# Fitting an antibody around a glycine loop

A glycine sat at the centre of this site, where a helix gave way to a loop, offering bare backbone to a binder. The target was a putative Se/S carrier protein-like domain-containing protein from Bacillota, possibly just one domain of it, and the binder was an antibody Fv. Every structure and binding verdict here came from computation, not experiment.

Target: MPSQYYFVFASKSQAIYMESQFRKNGLNLELKPTPSKLGKSCSYSLVSHGEVADIKRIRDQILSSKMSLKGVFQAVKTGQHTNFKKVF

Starting Fv: VH: EVQLVESGPSLVKPSQTLSLTCSVTGDSVSSNAWNWIRKFPGNKLEFMGYINNLEIIYYKPSLKSRISITRDTSKNQYFLQLNSVTAEDTATYYCARLYLSPTTNKQGLDYWGQGTSVTVSS VL: DIQMTQTTSSLSASLGDGITISCRASQDIGKYLNWYQQKPDGTVKLLIYYTSNLQSGVPSRFSGSGSGTDYSLTISNLEQEDIATYFCQQSNKNSRTFGGGTKLEIK

Predicted starting complex, target first:
């Protein structure tokens, strides 16, 4: 199964904006509140599954749009727990 | 006018790789998003995946371990490979365009190929 | 995956009638719902995108409505050329699933 990745934004408004822009490219990323393990309250993430090369392209598009990305994190399942590994 | 034409074998043996080509005229495969859809016996449609203008690829999760979508901008074509086929992969395969509008929520597949019938049988 | 259900698998109606085809999603799809027409010869045409927007070249007797999980396609003043199978499709998620189709016959 493909790995799941979280693009953690500095602000909710930036996450919402990028979600809308990616839909115009036909890419329907999921907008979710950022998991508590990854950040302080009130932040939002875009979530995607994919190969690392596609995840890097998404990250590069976010940065080229002058957004403040705290990082990109891979969800890693360990039994019933989900942990996160920063990959960008 | 935009036209999409599927081509490839009509018969593939189990465990082999199904390879299809979509030839596009009237638009560039380097723009918009390019999809593969299949229709099973019994008339059920299944979305398989796409490649978009940023070369970002999405595969339906159930197919992800077996599917590959690529493009060749110099030939204006995009391709489907489906590995390790079984009789359950017998279907009519369509290529289809998702037009990417800068100003609207358009997410419909506005041009489809005529479809190519593929049978997986020994 | 989001399941799309068209509970009516076939309909029969007369020329000049109106009909409504229903489509239900297993979760809210935010109006990202498209309708397709597949003619008996196998050709497929986009009719409506984003619930209610007519695709270019589609007659105004076609209309769409809905929100949340419940959507419908209405065809008024049925014509012979409307003999086809109609599919809904959600495009809210990347795995863009289709409904099972509704076959329309005209007496």
């Amino acid at each position: 199964m493909p790995s799941q990745y979280y693009f953690v934004f500095a602000s909710k408004s930036q996450a919402i904006y990028m979600e809308s822009q990616f839909r115009k490219n036909g890419l329907n990323l999921e907008l979710k509140p950022t998991p508590s393990k990854l950040g302080k309250s009130c932040s939002y993430s875009l979530v995607s599954h994919g190969e690392v090369a596609d995840i890097k392209r998404i990250r590069d598009q976010i940065l080229s749009s002058k957004m403040s990305l705290k990082g990109v994190f891979q969800a890693v399942k360990t039994g019933q727990h989900t942990n996160f590994k920063k990959v960008f | 006018e935009v036209q999409l034409v599927e081509s490839g074998p009509s018969l593939v043996k189990p465990s082999q790789t199904l390879s299809l080509t979509c030839s596009v005229t009237g638009d560039s495969v380097s723009s918009n998003a390019w999809n593969w859809i299949r229709k099973f016996p019994g008339n059920k449609l299944e979305f398989m995946g796409y490649i978009n203008n940023l070369e970002i690829i999405y595969y339906k999760p159930s197919l992800k371990s077996r599917i590959s979508i690529t493009r060749d901008t110099s030939k204006n074509q995009y391709f489907l490979q489906l590995n390790s086929v079984t009789a359950e992969d017998t279907a009519t395969y369509y290529c289809a365009r998702l037009y990417l509008s800068p100003t609207t929520n358009k997410q419909g597949l506005d041009y489809w190929g005529q479809g190519t019938s593929v049978t997986v049988s020994s | 995956d989001i399941q799309m259900t068209q509970t009516t698998s076939s309909l029969s109606a007369s020329l000049g009638d109106g009909i409504t085809i229903s489509c239900r999603a297993s979760q809210d799809i935010g109006k990202y719902l498209n309708w397709y027409q597949q003619k008996p010869d196998g050709t497929v045409k986009l009719l409506i995108y984003y619930t209610s927007n007519l695709q270019s070249g589609v007659p105004s007797r076609f209309s769409g409505s809905g929100s949340g999980t419940d959507y419908s396609l209405t065809i008024s003043n049925l014509e012979q050329e409307d003999i086809a199978t109609y599919f809904c499709q959600q495009s809210n998620k990347n795995s863009r699933t289709f409904g099972g189709g509704t076959k329309l016959e005209i007496k």

I numbered residues sequentially along each chain, without an antibody scheme. A script chose the mutations, and each round was compared with the current lead, the best design up to that point.

## CDR-H2 beside the target loop

Round 1 tried heavy-chain p.Asn52Ile + p.Ile57His. Asn52 had hydrogen-bonded to the backbone of target Asn25, while Ile57 had only grazed target Asp54. I'd call the pair neutral for predicted binding, and the starting design stayed.

Ile52 brushed target Asn25, Gly26 and Leu27 without that bond, His57 still grazed target Asp54, and heavy-chain Leu54 came off target Asn25. The bond may have been dispensable, unless the second mutation offset its loss.

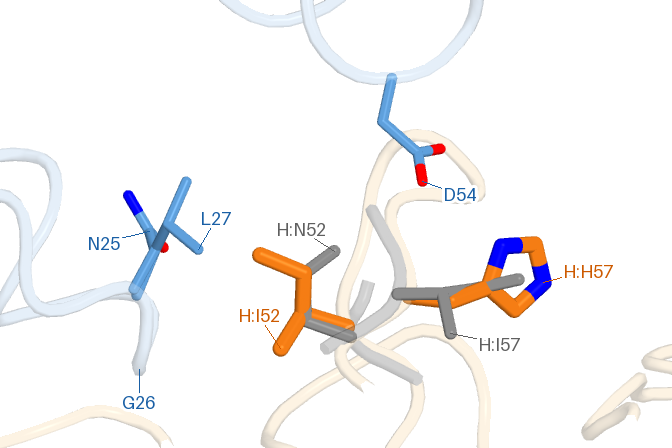
Heavy-chain p.Asn52Ile + p.Ile57His, with old side chains in gray, new ones in orange, and target Asn25, Gly26, Leu27 and Asp54 in blue. These views use one predicted model apiece and draw its polar contacts as dashes; only those that persist from model to model count as bonds in the text.

Round 2 tried heavy-chain p.Tyr50Trp, replacing a tyrosine that had hydrogen-bonded to the backbone of target Gly26. The variant was predicted to bind more tightly than the current lead and took its place.

Trp50 lay against target Gly26 and Leu27. Glycine lets a flat ring approach the backbone closely, so the broader indole probably gained more through packing than was lost with the hydroxyl.

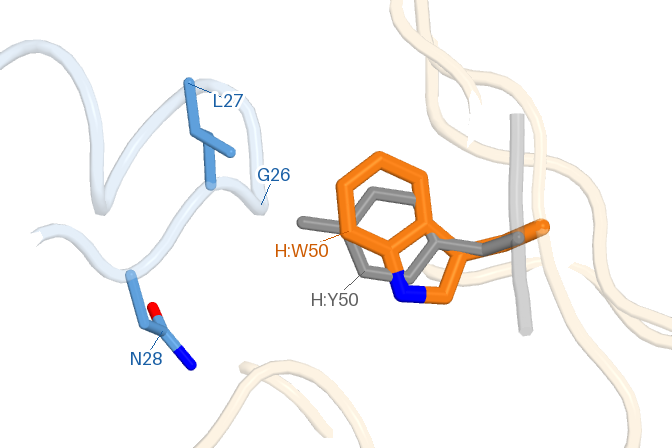
Heavy-chain p.Tyr50Trp with target Gly26, Leu27 and Asn28.

## Heavy-chain loops along the target helices

Round 3 combined heavy-chain p.Glu55Gly + p.Leu100Asn + p.Pro102Asp. Glu55 had rested on target Arg57 and Leu100 on target Asn25, while the Pro102 backbone had hydrogen-bonded to target Lys24. Together the mutations increased modelled affinity, and all were kept.

Gly55 and Asn100 touched the target only lightly, Asp102 retained the backbone bond, and heavy-chain Thr104 settled against target Ser20, Arg23 and Lys24. An acid near this basic patch, or a reseated CDR-H3, could have helped, but no single mutation could be credited.

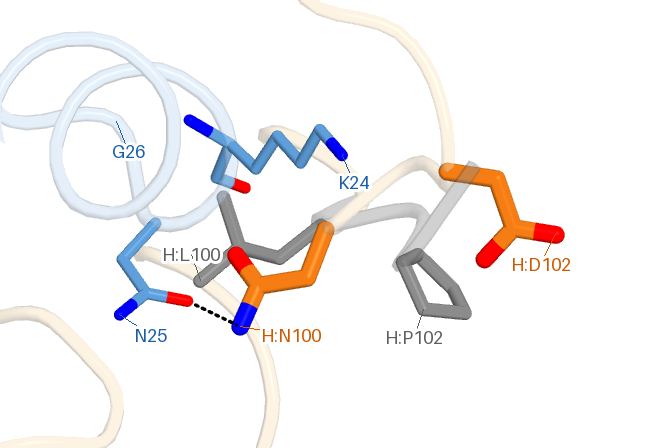
Heavy-chain p.Leu100Asn + p.Pro102Asp with target Lys24, Asn25 and Gly26.

Round 4 tried heavy-chain p.Leu54Arg + p.Gly55Thr. Leu54 had nestled against target Phe22, Asn25 and Gln61, and Gly55 had skimmed target Asp54 and Arg57. In the model, this variant looked like a worse binder than the current lead, and it was dropped.

Arg54 kept only target Gln61, Thr55 grazed target Arg57, and heavy-chain Ile56 lost its packing with target Asp54. A charged side chain likely suited the surface around the phenylalanine less well than leucine, though the threonine may have contributed.

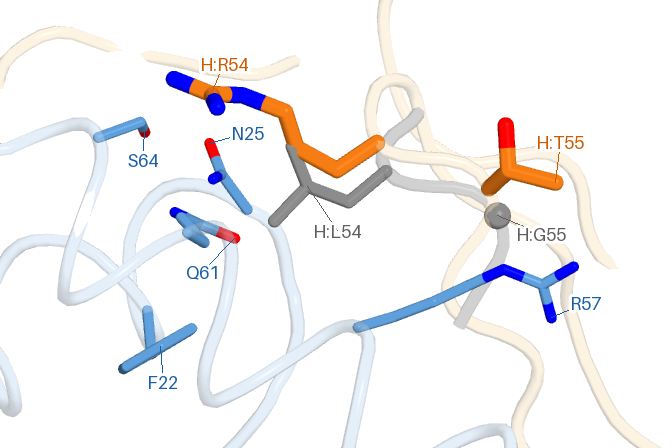
Heavy-chain p.Leu54Arg + p.Gly55Thr with target Phe22, Asn25, Arg57, Gln61 and Ser64.

Round 5 joined heavy-chain p.Thr104Pro + p.Lys106Phe with light-chain p.Ser95Asn. Only Thr104 had made steady contact, against target Ser20, Arg23 and Lys24. The computed effect was favorable for binding, and this became the current lead.

None of the new residues touched the target consistently. Heavy-chain Leu98 gained packing against target Gly26, while heavy-chain Ile56 left target Leu27 and heavy-chain Asp102 lost its backbone bond. These contacts did not explain the gain, although proline might have stiffened CDR-H3 in a useful shape.

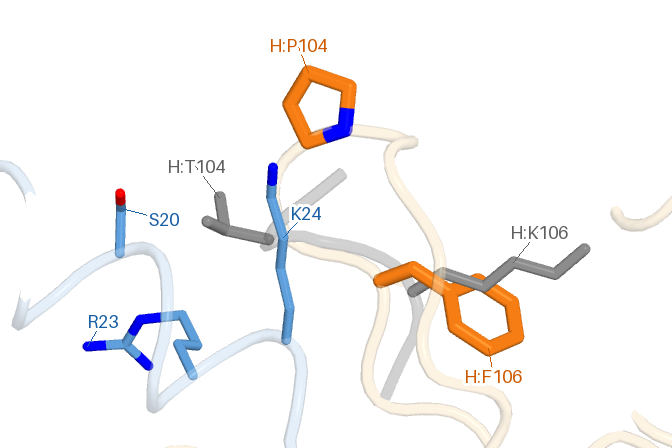
Heavy-chain p.Thr104Pro + p.Lys106Phe with target Ser20, Arg23 and Lys24.

Round 6 tried heavy-chain p.Asn52Arg + p.Ile56Phe + p.Leu98Phe. Asn52 had bonded to the target Asn25 backbone, Ile56 had leaned on target Asp54 and Arg57, and Leu98 on target Gly26. I'd call this a loser for predicted binding by a wide margin, and it was discarded.

The Fv could not be placed reliably, so there were no new contacts to read. Three larger side chains may have overcrowded the interface.

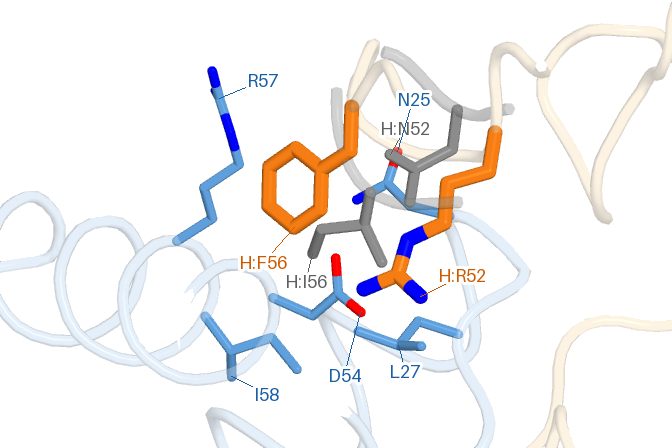
Heavy-chain p.Asn52Arg + p.Ile56Phe with target Asn25, Leu27, Asp54, Arg57 and Ile58.

## Where the light chain meets CDR-H3

Round 7 tried light-chain p.Arg96Thr, changing a CDR-L3 arginine that had hydrogen-bonded to the target Gly26 backbone. The complex was predicted to hold less tightly than with the current lead, so arginine stayed.

Thr96 made no lasting contact, and heavy-chain Leu98 slipped off target Gly26. New hydrogen bonds from heavy-chain Asn53 and Gln107 to target Asn25 and Arg23, respectively, did not compensate. Threonine was probably too short to reach the loop backbone.

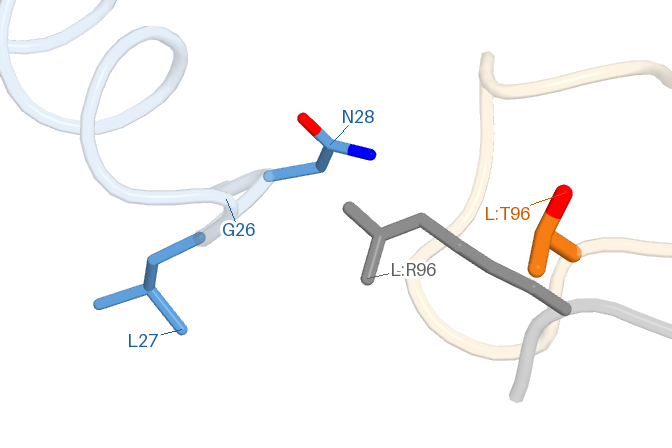
Light-chain p.Arg96Thr with target Gly26, Leu27 and Asn28.

Round 8 combined heavy-chain p.Asp102Gly with light-chain p.Tyr32Phe + p.Arg96Pro. Asp102 had formed a salt bridge with target Lys24, Tyr32 had both packed against and hydrogen-bonded to target Arg23, and Arg96 had held the target Gly26 backbone. The modelled variant looked like a far worse binder and was set aside.

Gly102 merely grazed the lysine, Phe32 kept only the packing, and Pro96 had no steady contact. Heavy-chain Leu98 again left target Gly26, though the light-chain Lys93 backbone gained a bond to target Asn28. Removing several polar interactions together plausibly explained the large drop.

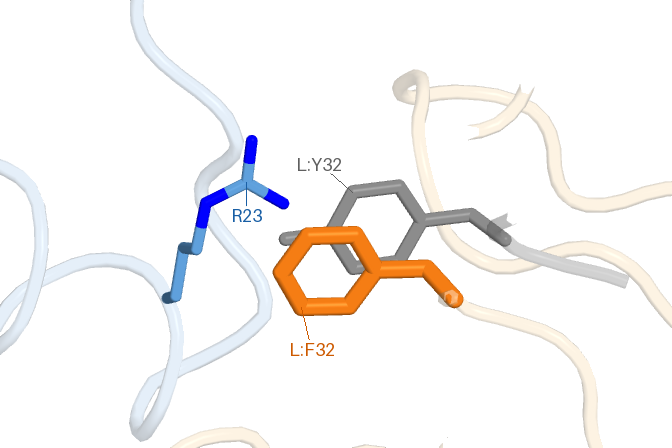
Light-chain p.Tyr32Phe with target Arg23.

Round 9 tried heavy-chain p.Leu98Met + p.Asn105Asp. Leu98 had sat against target Gly26, whereas Asn105 had no regular partner on the target. The pair raised predicted affinity and was carried forward.

Met98 still covered the glycine, and Asp105 remained without steady contact. Nearby, heavy-chain Asp102 regained its backbone bond to target Lys24, and target Arg23 gained packing from heavy-chain Pro104 and a hydrogen bond from heavy-chain Gln107. Heavy-chain Asn100 lost a bond to target Asn25. Flexible methionine, the added negative charge, or both may have seated CDR-H3 better on the basic helix.

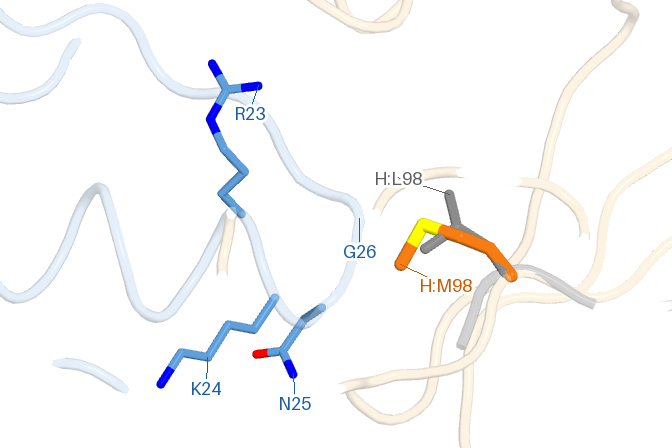
Heavy-chain p.Leu98Met with target Arg23, Lys24, Asn25 and Gly26.

Round 10 joined heavy-chain p.Ile57Tyr + p.Tyr99Trp with light-chain p.Ser91Asn. Ile57 had brushed target Asp54 and Tyr99 target Lys24, while the Ser91 backbone had bonded to target Arg23 and Asn28. The expected effect on binding was unfavorable, so the current lead stood.

Tyr57 skimmed target Arg57, Trp99 found no steady partner, and Asn91 kept only the bond to target Asn28. Heavy-chain Gln107 lost its bond to the target Arg23 side chain, and CDR-H2 lost packing on target Phe22 and Asp54, although heavy-chain Asn100 regained its bond. The bulkier residues perhaps nudged the Fv out of position.

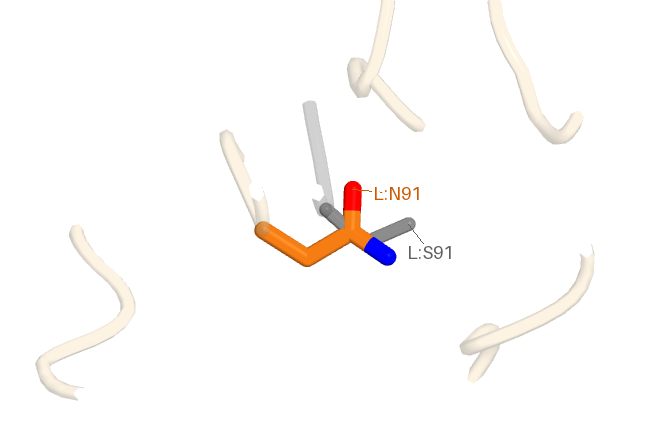
Light-chain p.Ser91Asn, with no target residue near enough to draw.

## Around target Asn25 and Arg23

Round 11 tried heavy-chain p.Asn53Ala, at a residue that had only just reached target Asn25. I'd call it a loser for predicted binding, and it was not kept.

Ala53 made the same faint contact. Heavy-chain Asn100 gained packing and a bond with target Asn25, but target Arg23 lost bonds to heavy-chain Gln107 and light-chain Ser91. The local contacts did not explain the result, which suggested an indirect effect on loop shape.

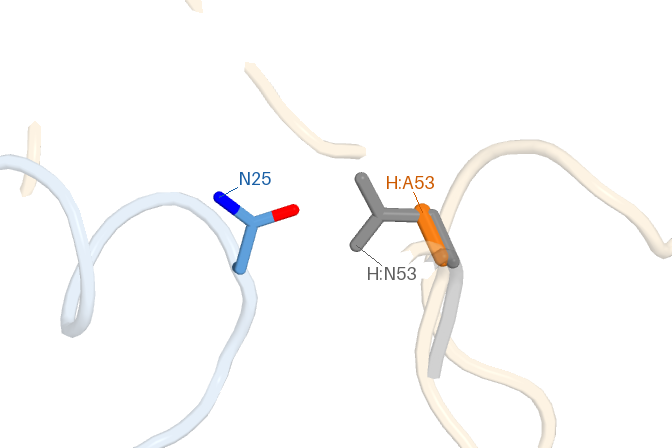
Heavy-chain p.Asn53Ala with target Asn25.

Round 12 combined heavy-chain p.Leu54Asn + p.Tyr99Lys with light-chain p.Tyr32Leu. Leu54 had contacted target Phe22, Asn25 and Gln61, with a backbone bond to target Arg57. Tyr99 had grazed target Lys24, and Tyr32 had lain against target Arg23. The variant was computed to bind far less tightly than the current lead and was rejected.

Asn54 retained only target Gln61, Lys99 made no consistent contact, and Leu32 still met target Arg23. That arginine lost its packing with heavy-chain Pro104 and a bond to heavy-chain Gln107. As in round 4, a polar residue at heavy-chain position 54 gave up hydrophobic packing, a likely part of the cost.

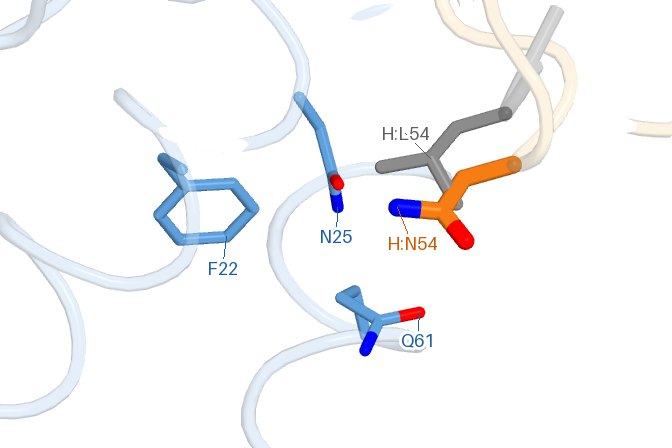
Heavy-chain p.Leu54Asn with target Phe22, Asn25 and Gln61.

Round 13 paired heavy-chain p.Gln107Ser with light-chain p.Arg96Asp. Gln107 had packed against target Arg23 and hydrogen-bonded to its backbone, its side chain and target Asn28. Arg96 had bonded to the target Gly26 backbone. These mutations sharply decreased predicted affinity and were dropped.

No dependable bound arrangement emerged. Serine probably lacked glutamine's reach, and aspartate could not replace arginine as a donor to a backbone carbonyl.

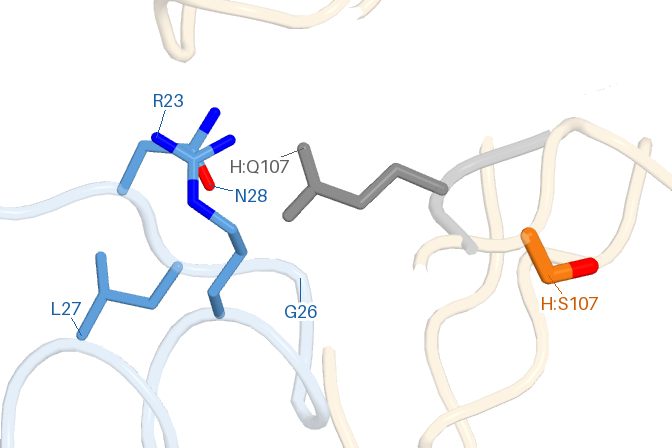
Heavy-chain p.Gln107Ser, overlaid on the current lead's pose, with target Arg23, Gly26, Leu27 and Asn28.

Round 14 tried heavy-chain p.Asn53Asp + p.Ile57Phe. The old residues had lightly touched target Asn25 and Asp54, respectively. By prediction, the variant looked like a worse binder than the current lead, which remained in place.

Asp53 hydrogen-bonded to target Asn25, and Phe57 packed against target Asp54. However, heavy-chain Ile56 came off target Asp54 and Arg57, and heavy-chain Gln107 lost its bond to the target Arg23 side chain. The new contacts seemingly came at the expense of more useful ones.

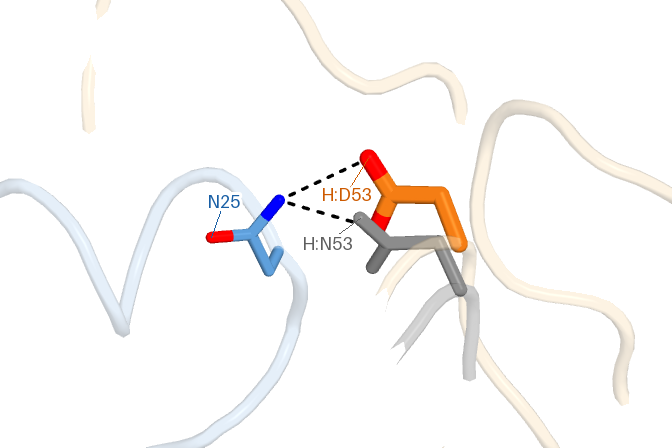
Heavy-chain p.Asn53Asp with target Asn25.

Round 15 tried heavy-chain p.Pro104Ala, where proline had rested on target Ser20, Arg23 and Lys24. The modelled effect on binding was neutral, so proline stayed.

Ala104 still met target Ser20 and Arg23, suggesting that neither the ring nor its packing against the lysine was essential.

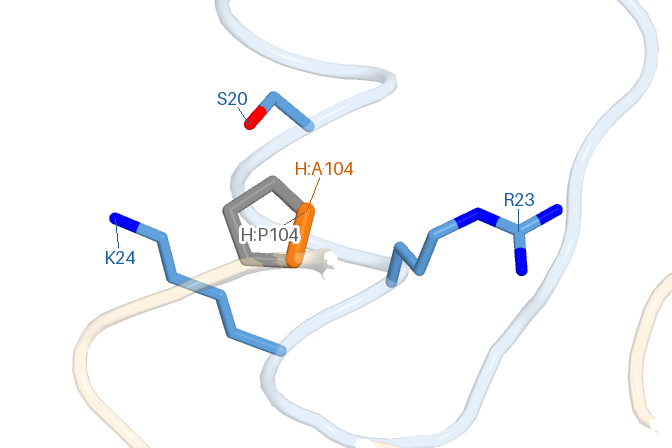
Heavy-chain p.Pro104Ala with target Ser20, Arg23 and Lys24.

## The whole interface

The best design was the one from round 9. It had a confidently modelled interface and was predicted to bind far better than the start. It carried heavy-chain p.Tyr50Trp + p.Glu55Gly + p.Leu98Met + p.Leu100Asn + p.Pro102Asp + p.Thr104Pro + p.Asn105Asp + p.Lys106Phe and light-chain p.Ser95Asn.

Final Fv: VH: EVQLVESGPSLVKPSQTLSLTCSVTGDSVSSNAWNWIRKFPGNKLEFMGWINNLGIIYYKPSLKSRISITRDTSKNQYFLQLNSVTAEDTATYYCARMYNSDTPDFQGLDYWGQGTSVTVSS VL: DIQMTQTTSSLSASLGDGITISCRASQDIGKYLNWYQQKPDGTVKLLIYYTSNLQSGVPSRFSGSGSGTDYSLTISNLEQEDIATYFCQQSNKNNRTFGGGTKLEIK

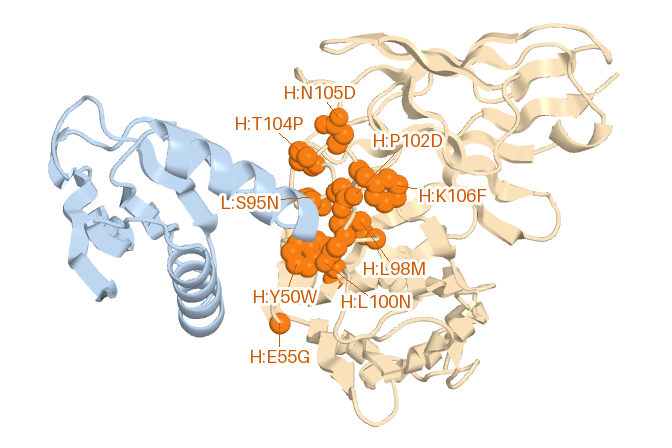
The final complex, with the target in pale blue, the Fv in pale orange, and side chains that differ from the start as orange spheres.

The predictions favored surrounding target Gly26 with a broad aromatic ring at heavy-chain position 50 and a long hydrogen-bond donor, arginine, at light-chain position 96. Single mutations supported both choices, as well as keeping heavy-chain Asn53.

With less certainty, since the mutations came in groups, they favored aliphatic side chains at heavy-chain positions 54, 56 and 98, facing target Phe22, Arg57 and Gly26, respectively. Around target Arg23, Lys24 and Asn28, they preferred an acidic CDR-H3, the long amide of heavy-chain Gln107, the ring of light-chain Tyr32 and backbone bonds from CDR-L3. Heavy-chain position 104 accepted either proline or alanine.

The changes to avoid, on these predictions, were polar residues at heavy-chain position 54, several bulky substitutions at once, and shorter side chains at light-chain position 96, alone or together with heavy-chain position 107.